Scientist: The target is a 1-phosphofructokinase from Microbacteriaceae, possibly just one domain of it, with this sequence: MTPSPAIDWTIGVPEFSFGLVHRAAHELREPSGKGVNVSAALQRAGIPTHAILAAAGDGTEFMARELSALGVPYSFTPGGPVRTNVTLLVDGQPDTKVNTSSQALGAAERAGLADRVRALAAQGADALLTAGSLPPGTDATLHAELVALGRELGLFTAVDSSGPALVAALAAAPDLVKPNAHELAEIVGRELGTLGEVRDAARALRERHGVGCVLVSLGADGALLVDGAGELWAGARPDRVVNAVGAGDATLAGFLAARSDRRNAVRTAVRWGASAVAHPTTLFNVLPAAELDEWCTDTIDWDRPLTPDSE

The binder is a 63-residue minibinder that starts as: MLRLSEPQLIEAAIVAVRAAKKGDDDKVDEVADRFREEGVSEEQVERFLEIYDLLADIVGVRR

Predicted starting complex, target first:
Amino acid sequence: MTPSPAIDWTIGVPEFSFGLVHRAAHELREPSGKGVNVSAALQRAGIPTHAILAAAGDGTEFMARELSALGVPYSFTPGGPVRTNVTLLVDGQPDTKVNTSSQALGAAERAGLADRVRALAAQGADALLTAGSLPPGTDATLHAELVALGRELGLFTAVDSSGPALVAALAAAPDLVKPNAHELAEIVGRELGTLGEVRDAARALRERHGVGCVLVSLGADGALLVDGAGELWAGARPDRVVNAVGAGDATLAGFLAARSDRRNAVRTAVRWGASAVAHPTTLFNVLPAAELDEWCTDTIDWDRPLTPDSE
Amino acid sequence: MLRLSEPQLIEAAIVAVRAAKKGDDDKVDEVADRFREEGVSEEQVERFLEIYDLLADIVGVRR
Repeated sequence: MTPSPAIDWTIGVPEFSFGLVHRAAHELREPSGKGVNVSAALQRAGIPTHAILAAAGDGTEFMARELSALGVPYSFTPGGPVRTNVTLLVDGQPDTKVNTSSQALGAAERAGLADRVRALAAQGADALLTAGSLPPGTDATLHAELVALGRELGLFTAVDSSGPALVAALAAAPDLVKPNAHELAEIVGRELGTLGEVRDAARALRERHGVGCVLVSLGADGALLVDGAGELWAGARPDRVVNAVGAGDATLAGFLAARSDRRNAVRTAVRWGASAVAHPTTLFNVLPAAELDEWCTDTIDWDRPLTPDSE
Repeated sequence: MLRLSEPQLIEAAIVAVRAAKKGDDDKVDEVADRFREEGVSEEQVERFLEIYDLLADIVGVRR
């Protein structure tokens, strides 16, 4: 479920100066939104999925065309126009990003999302992911509402969001949350500098809110799983990092794809994340094991410091 | 005057919802009164109560 779907528009220029007219050397437009990216990854792996997009009007024709071309089953529910995320690539410079905003989702739009979830559950869906930022002005409880509905329907419930929306969603006790270390630090109100501090924060979320599983993404340090069976630390490194955009969504998709076995779920999560960053586009092929430096262990040095800024 | 962030208001509402789930229906009012005593604006107290009502409905506490 994607409450704020987007078009990712990447524009490359050899040089950029404020106040001048530039001609793009290349550009790319892709369908986006956390739930959309997860569905695209699952579909490419042959795993059944359905992308729900809260959108109407401008941008929906592009989304429908691109999702159809990817073979991703999808539907639209009431919402605003599709927003655009612009990435400006300047040779030799850090990437610059400009994101537009979506229209707020009111009571009718929230009811439309809930009705679509019920319909898909009745058709045999067994998991619900509610993911991404909420459109400005949308009540922070939307993800919590959908988690509670998913639990009522007997679905496995997952949330990937941040800030107030993630905090509110914890009240509904999702089966899975996937924060990064920065997002987790914000929730607990302190900096996290070691694997042990990440573990303690994730355990506190589980104990306080009844969350089933916390998967903390750690960038180059991999991911830490904290659940009722304990902790697993896993990672994968490709030979070359090309584009980190969507790595978290790929990690989540991999976990969901293999969620029946916790060790395989964490290994698949980090493998898909590493595979995604080795590709220039959001779509990726899972890399063979020979192209990845992988680990998965329950024997963890809790004093191990984190790598700053996940790269 | 004490100004709370939206996450702080949500966390307080979660505490009150958890207490209500365990039968302590007075906790939400105790938290609201403490906010007023600490100088939290009435606007933010009303936002806290609104969040509490929404979350309580979502998790089935008020049934």

Which part of the target are we looking at?

Colleague: A mostly helical patch: Thr141, Ala144, Glu145, Ala148, Pro164, Val167, Ala168, Leu170, Ala171, Ala172, Glu186, Ile187, Arg208 and His209, plus Asp139 and Ala140 in a loop. The starting binder has no reliable placement on the target. All structures and changes in binding here are computed, not measured. Each mutant is compared with the parent sequence, meaning the best design so far.

Scientist: What does Ile10Leu do, in the binder's first helix?

Colleague: It ranks lower, so Ile10 stays. Neither version settles into a dependable position on the target, which leaves no contacts to explain the difference.

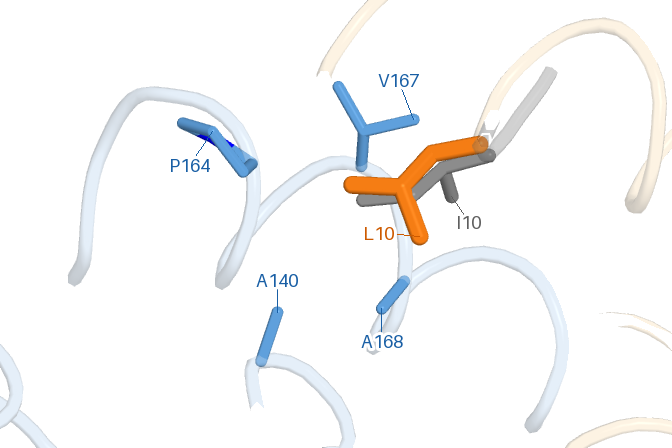
Ile10Leu with target Ala140, Pro164, Val167 and Ala168, showing the old side chain in gray, the new one in orange and the target's residues in blue. Each close-up shows one of several predicted models, with close polar atoms joined by dashes; the discussion ignores those that don't recur across predictions.

Scientist: And Glu11Pro, one residue along?

Colleague: That mutant is a poorer predicted binder, and Glu11 is kept. The placement is again uncertain before and after. Proline lacks the backbone NH that a helix uses for hydrogen bonding, so the edit may disturb the binder's own structure.

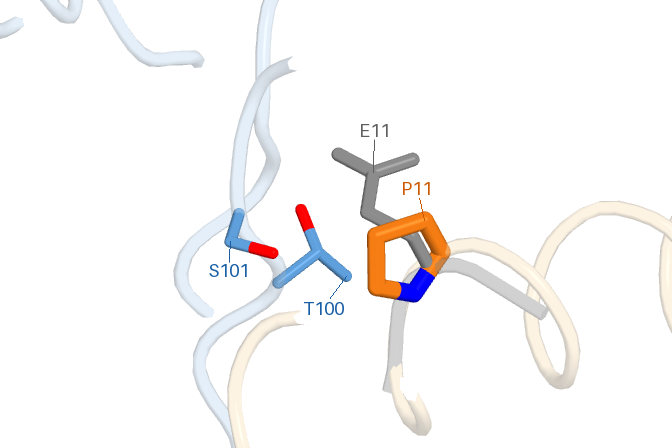
Glu11Pro, with the old binder laid onto the new pose and target Thr100 and Ser101 drawn.

Scientist: What about Val15Asp, in the same helix?

Colleague: It is predicted to improve binding and becomes the parent sequence. With valine there was no trustworthy pose, but now the binder has a defined position, with its Asp15 forming a salt bridge to the target's Arg208. I infer that the carboxylate helps locate the helix by pairing with that positive charge, which valine cannot do.

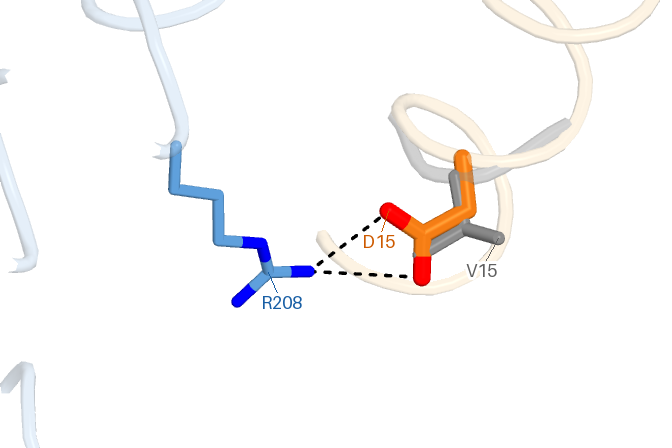
Val15Asp with the target's Arg208.

Scientist: How does Ile14Met fare, right beside it?

Colleague: It ranks far lower. In the parent sequence, the binder's Ile14 rests against the target's Val167, Ala171 and His209, and with methionine the complex can no longer be placed reliably. Both side chains are hydrophobic, so shape probably matters: methionine is longer, unbranched and more flexible. Ile14 stays.

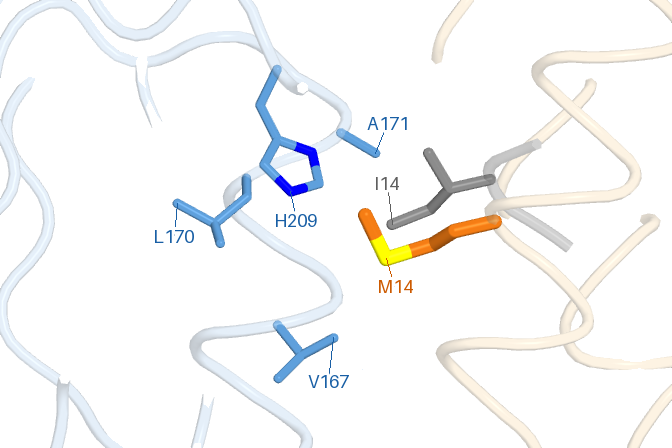
Ile14Met with target Val167, Leu170, Ala171 and His209.

Scientist: What happens with Pro7Gln, near the start of that helix?

Colleague: The mutant is a better predicted binder, so Gln7 joins Asp15 in the parent sequence. The binder's proline lay against the target's Pro164. Glutamine instead lies against target Val167 and hydrogen-bonds to the backbone of target Ile187. Its reach and amide tip seem to suit a place where a nonpolar surface adjoins an accessible backbone group.

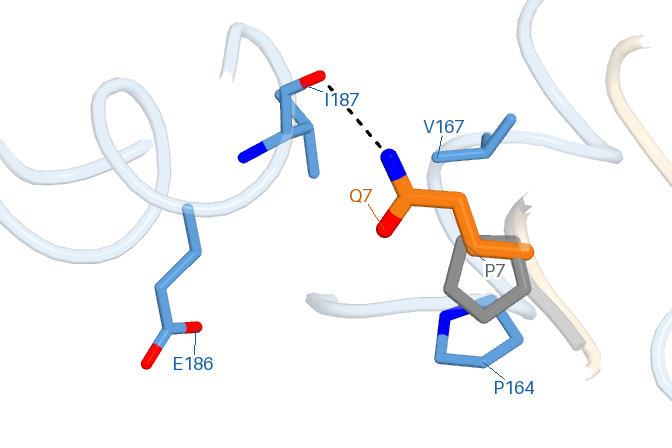
Pro7Gln with target Pro164, Val167, Glu186 and Ile187.

Scientist: And Arg18His, further along the first helix?

Colleague: This edit is predicted to weaken binding, and it is not kept. The binder's Arg18 hydrogen-bonds to the backbone of target Arg208, and both leans on and hydrogen-bonds to target His209. Histidine only rests against Arg208. The edit removes a close approach between two positive charges, but the lost hydrogen bonds apparently matter more.

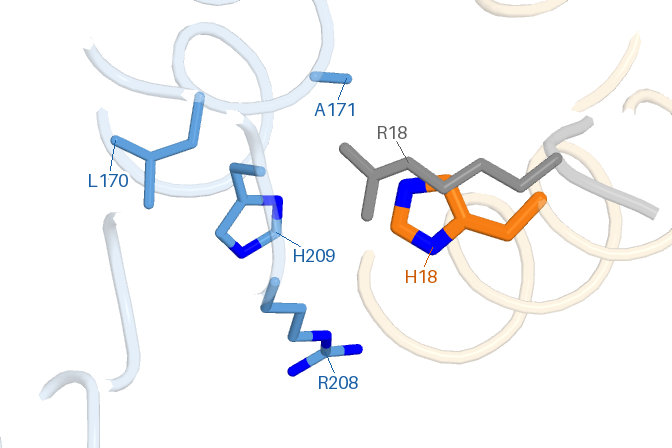
Arg18His with target Leu170, Ala171, Arg208 and His209.

Scientist: What does reversing a charge with Glu6Arg do?

Colleague: It is predicted to impair binding severely, so Glu6 stays. That binder glutamate sits against the target's Pro164, and with arginine there is no dependable pose. Glu6 has no salt bridge to the target to lose, so the contacts don't explain the size of the drop. Either bulk or charge could be responsible.

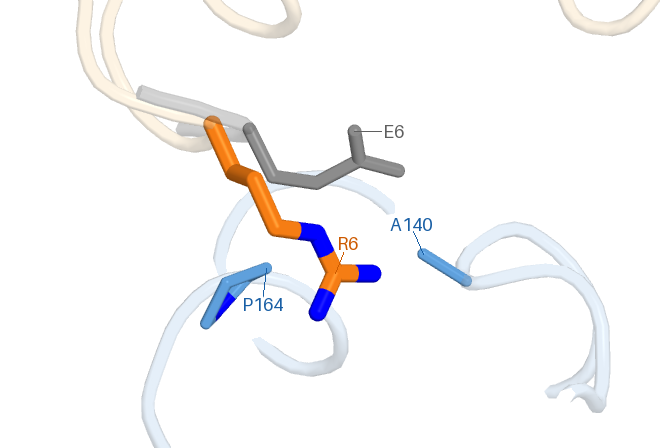
Glu6Arg with target Ala140 and Pro164.

Scientist: How about Ile58Leu, in the binder's third helix?

Colleague: It ranks lower, and the parent sequence keeps Ile58. The isoleucine contacts the target's Ala144 and Glu145. Leucine does the same and also reaches target Ala148, so the contacts don't account for the result. Touching more of the target does not necessarily mean fitting it better.

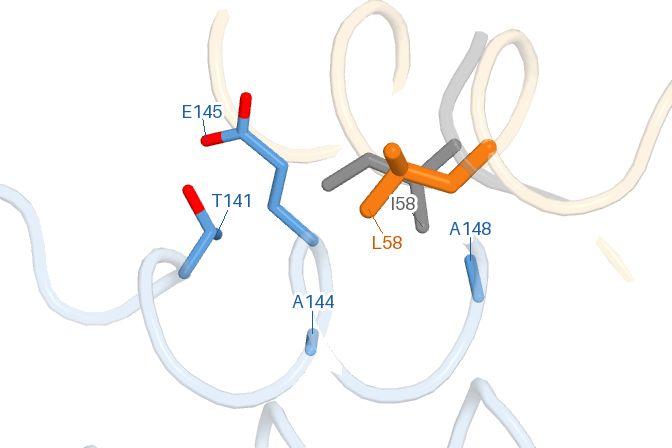
Ile58Leu with target Thr141, Ala144, Glu145 and Ala148.

Scientist: And Leu55Tyr, a turn earlier in that helix?

Colleague: That makes a much poorer predicted binder. The binder's Leu55 nestles against target Thr141 and Ala171, whereas the tyrosine mutant has no reliable placement. A rigid ring with a hydroxyl is probably too large for the space where these helices meet. Leu55 is retained.

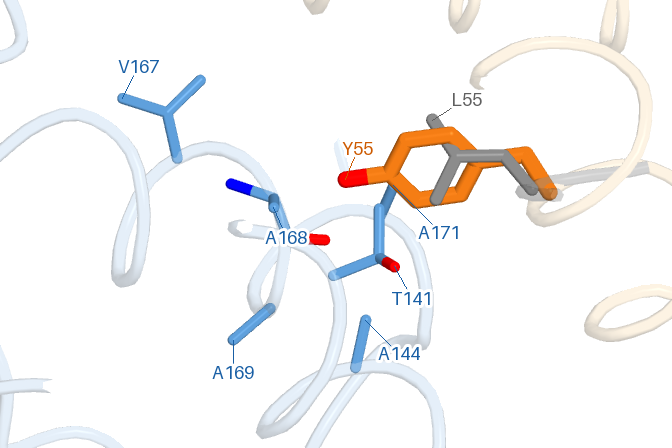
Leu55Tyr with target Thr141, Ala144, Val167, Ala168, Ala169 and Ala171.

Scientist: Back in the first helix, what comes of Asp15Pro?

Colleague: It ranks far lower, so Asp15 remains. The salt bridge to target Arg208 disappears, and the proline makes no lasting contact with the target. The binder's Gln7 also moves its hydrogen bond from the backbone of target Ile187 to that of Glu186. Like valine, proline offers Arg208 no opposite charge, and it may distort the helix as well.

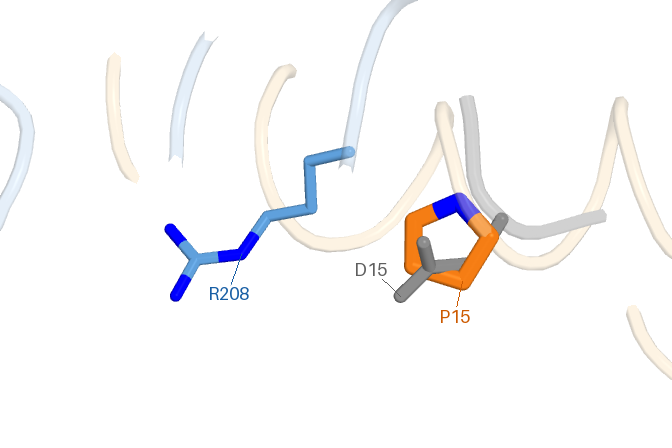
Asp15Pro with the target's Arg208.

Scientist: What about Val59Leu, in the third helix?

Colleague: It is predicted to strengthen binding, and Leu59 enters the parent sequence alongside Gln7 and Asp15. The binder's valine only grazed target Ala171 and Ala172, while leucine sits firmly against both. Alanines offer little reach of their own, so an extra carbon on the binder plausibly closes the gap. The mutant comes out ahead even though binder Leu55 loses contact with target Ala171, and binder Ile58 with target Ala144.

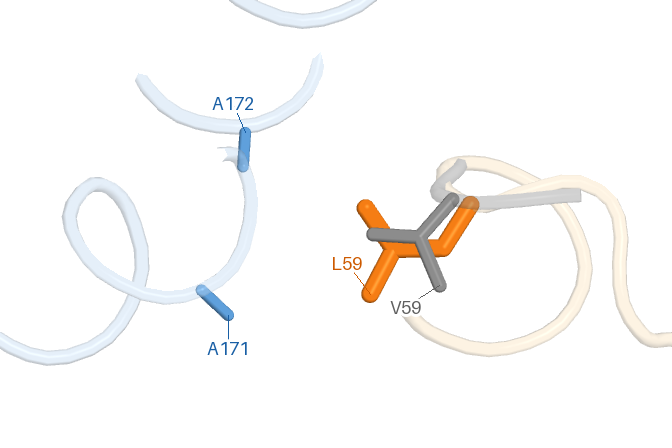
Val59Leu with target Ala171 and Ala172.

Scientist: With Leu59 in place, how does Arg18His do?

Colleague: It ranks lower in this background too, and Arg18 stays. The arginine's hydrogen bonds to target His209 and the Arg208 backbone are gone, and histidine merely brushes those residues. The binder's Glu11 also comes away from target Val167. Both comparisons suggest that histidine is too short to reproduce arginine's hydrogen bonding here.

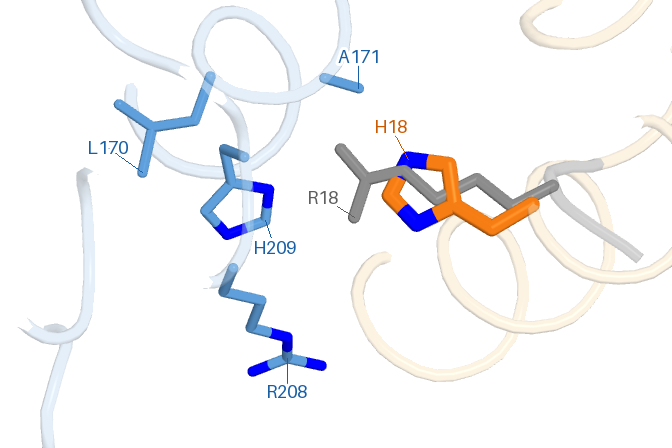
Arg18His with target Leu170, Ala171, Arg208 and His209.

Scientist: And Glu11Asp, which keeps the charge but shortens the side chain?

Colleague: The mutant is a poorer predicted binder. The binder's Glu11 lies along target Val167 and forms a salt bridge with target Arg208. Aspartate preserves the bridge but loses the valine contact. Glutamate's extra methylene therefore seems useful in its own right, giving nonpolar contact on the way to the charge. Glu11 is kept.

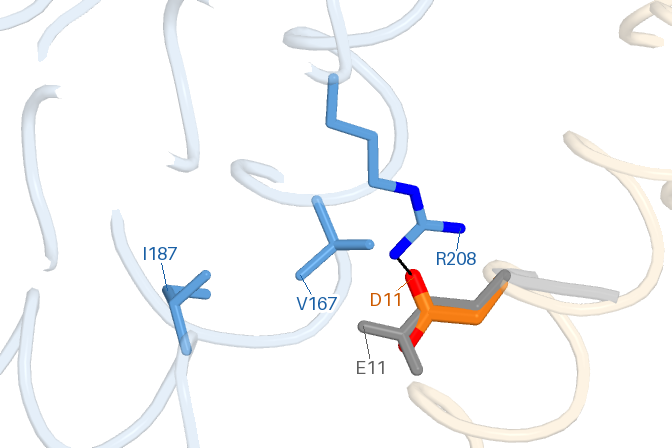
Glu11Asp with target Val167, Ile187 and Arg208.

Scientist: What does Ile14Val do?

Colleague: It is predicted to impair binding, so it is dropped. Where isoleucine spans target Val167, Ala171 and His209, valine reaches only Ala171. The binder's Glu11 also loses its salt bridge to target Arg208. Valine has isoleucine's branching but one carbon fewer, which probably leaves this spot underfilled.

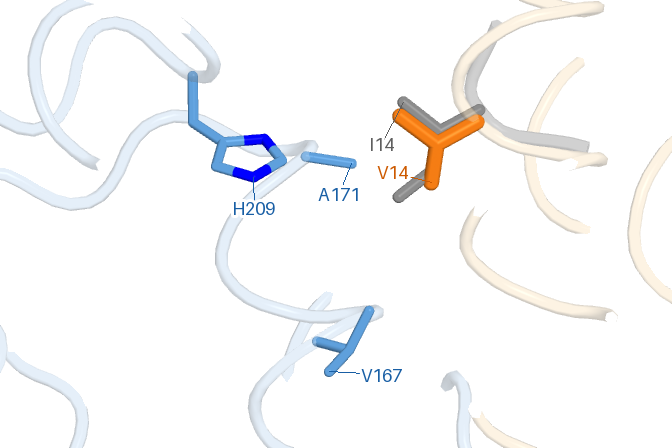
Ile14Val with target Val167, Ala171 and His209.

Scientist: And Ile14Trp, with a larger side chain at that position?

Colleague: It ranks far lower. The isoleucine's fit against target Val167, Ala171 and His209 gives way to a complex with no dependable pose, probably because the indole cannot be accommodated. Together with methionine and valine, this suggests that the position is selective for both size and shape. Ile14 stays.

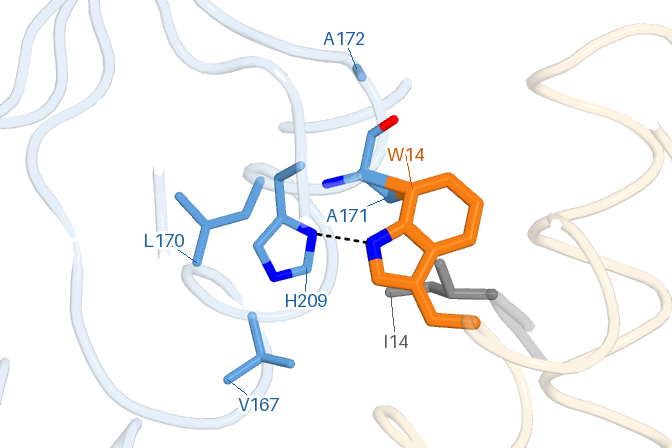
Ile14Trp with target Val167, Leu170, Ala171, Ala172 and His209.

Scientist: How does Ile10Val compare, a turn earlier?

Colleague: Predicted binding is essentially unchanged, and the parent sequence keeps Ile10. The isoleucine touches target Pro164, Val167 and Ala168, and valine holds on to the latter two. The binder's Glu11 also loses its contact with Val167 and its salt bridge to target Arg208, and the contacts don't explain why those losses cost so little. Since leucine ranked lower here, branching next to the backbone may be preferred, but that comparison had no reliable pose.

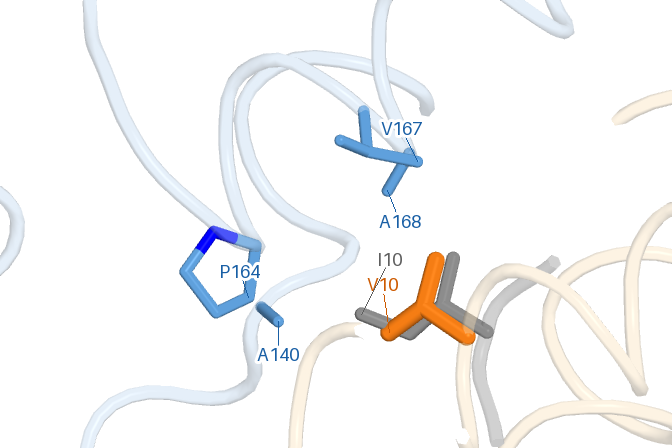
Ile10Val with target Ala140, Pro164, Val167 and Ala168.

Scientist: What about Arg47His, in the third helix?

Colleague: It ranks about level with the parent sequence, so Arg47 is retained. The arginine forms a salt bridge with Asp139 in the target's loop, whereas histidine has no persistent target contact. Meanwhile the binder's Leu54 comes to rest against Asp139. The new contact may compensate, or the salt bridge may contribute little to begin with.

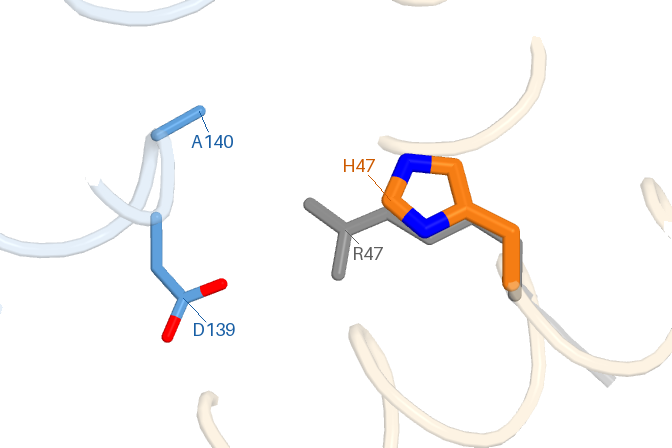
Arg47His with target Asp139 and Ala140.

Scientist: Which design is best overall?

Colleague: The one carrying Pro7Gln/Val15Asp/Val59Leu. It ranks far higher than the start, and its interface is predicted with confidence. Its sequence is: MLRLSEQQLIEAAIDAVRAAKKGDDDKVDEVADRFREEGVSEEQVERFLEIYDLLADILGVRR

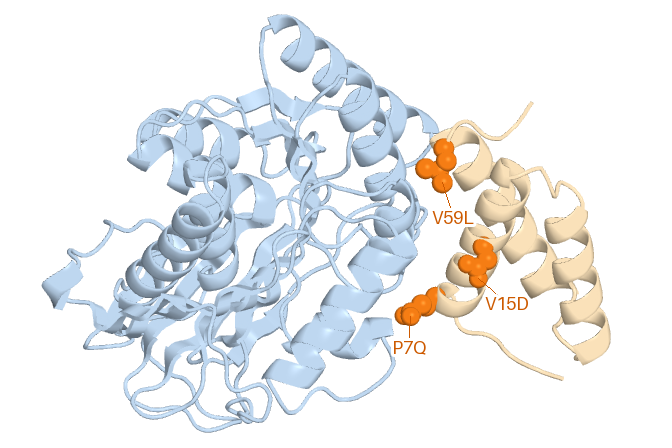
The whole final complex, with the target in pale blue, the binder in pale orange and the side chains that differ from the start as orange spheres.

Scientist: So what does this target want from a binder?

Colleague: The predictions favor two helices presenting medium-sized aliphatic side chains to the target's alanine-rich surface. On the binder's first helix, Ile14 covers target Val167, Ala171 and His209, while position 10 takes isoleucine or valine against target Val167 and Ala168. On the third, the preferred residues are Leu55 against target Thr141, Ile58 against target Glu145, and Leu59, long enough to meet target Ala171 and Ala172.

Around that core, they favor polar side chains with the right charge and reach. Binder Asp15 and Glu11 pair with target Arg208, with the glutamate also covering Val167. Binder Gln7 hydrogen-bonds to the target's Ile187 backbone, and binder Arg18 to the target's His209 and Arg208 backbone. The salt bridge from binder Arg47 to target Asp139 looks replaceable.

In the binder, the predictions argue against large aromatics at 14 and 55, methionine at 14, proline at 11 and 15, and arginine in place of Glu6 beside target Pro164. They also disfavor shortening the side chains at 11, 14 and 18, and swapping isoleucine for leucine at 10 or 58.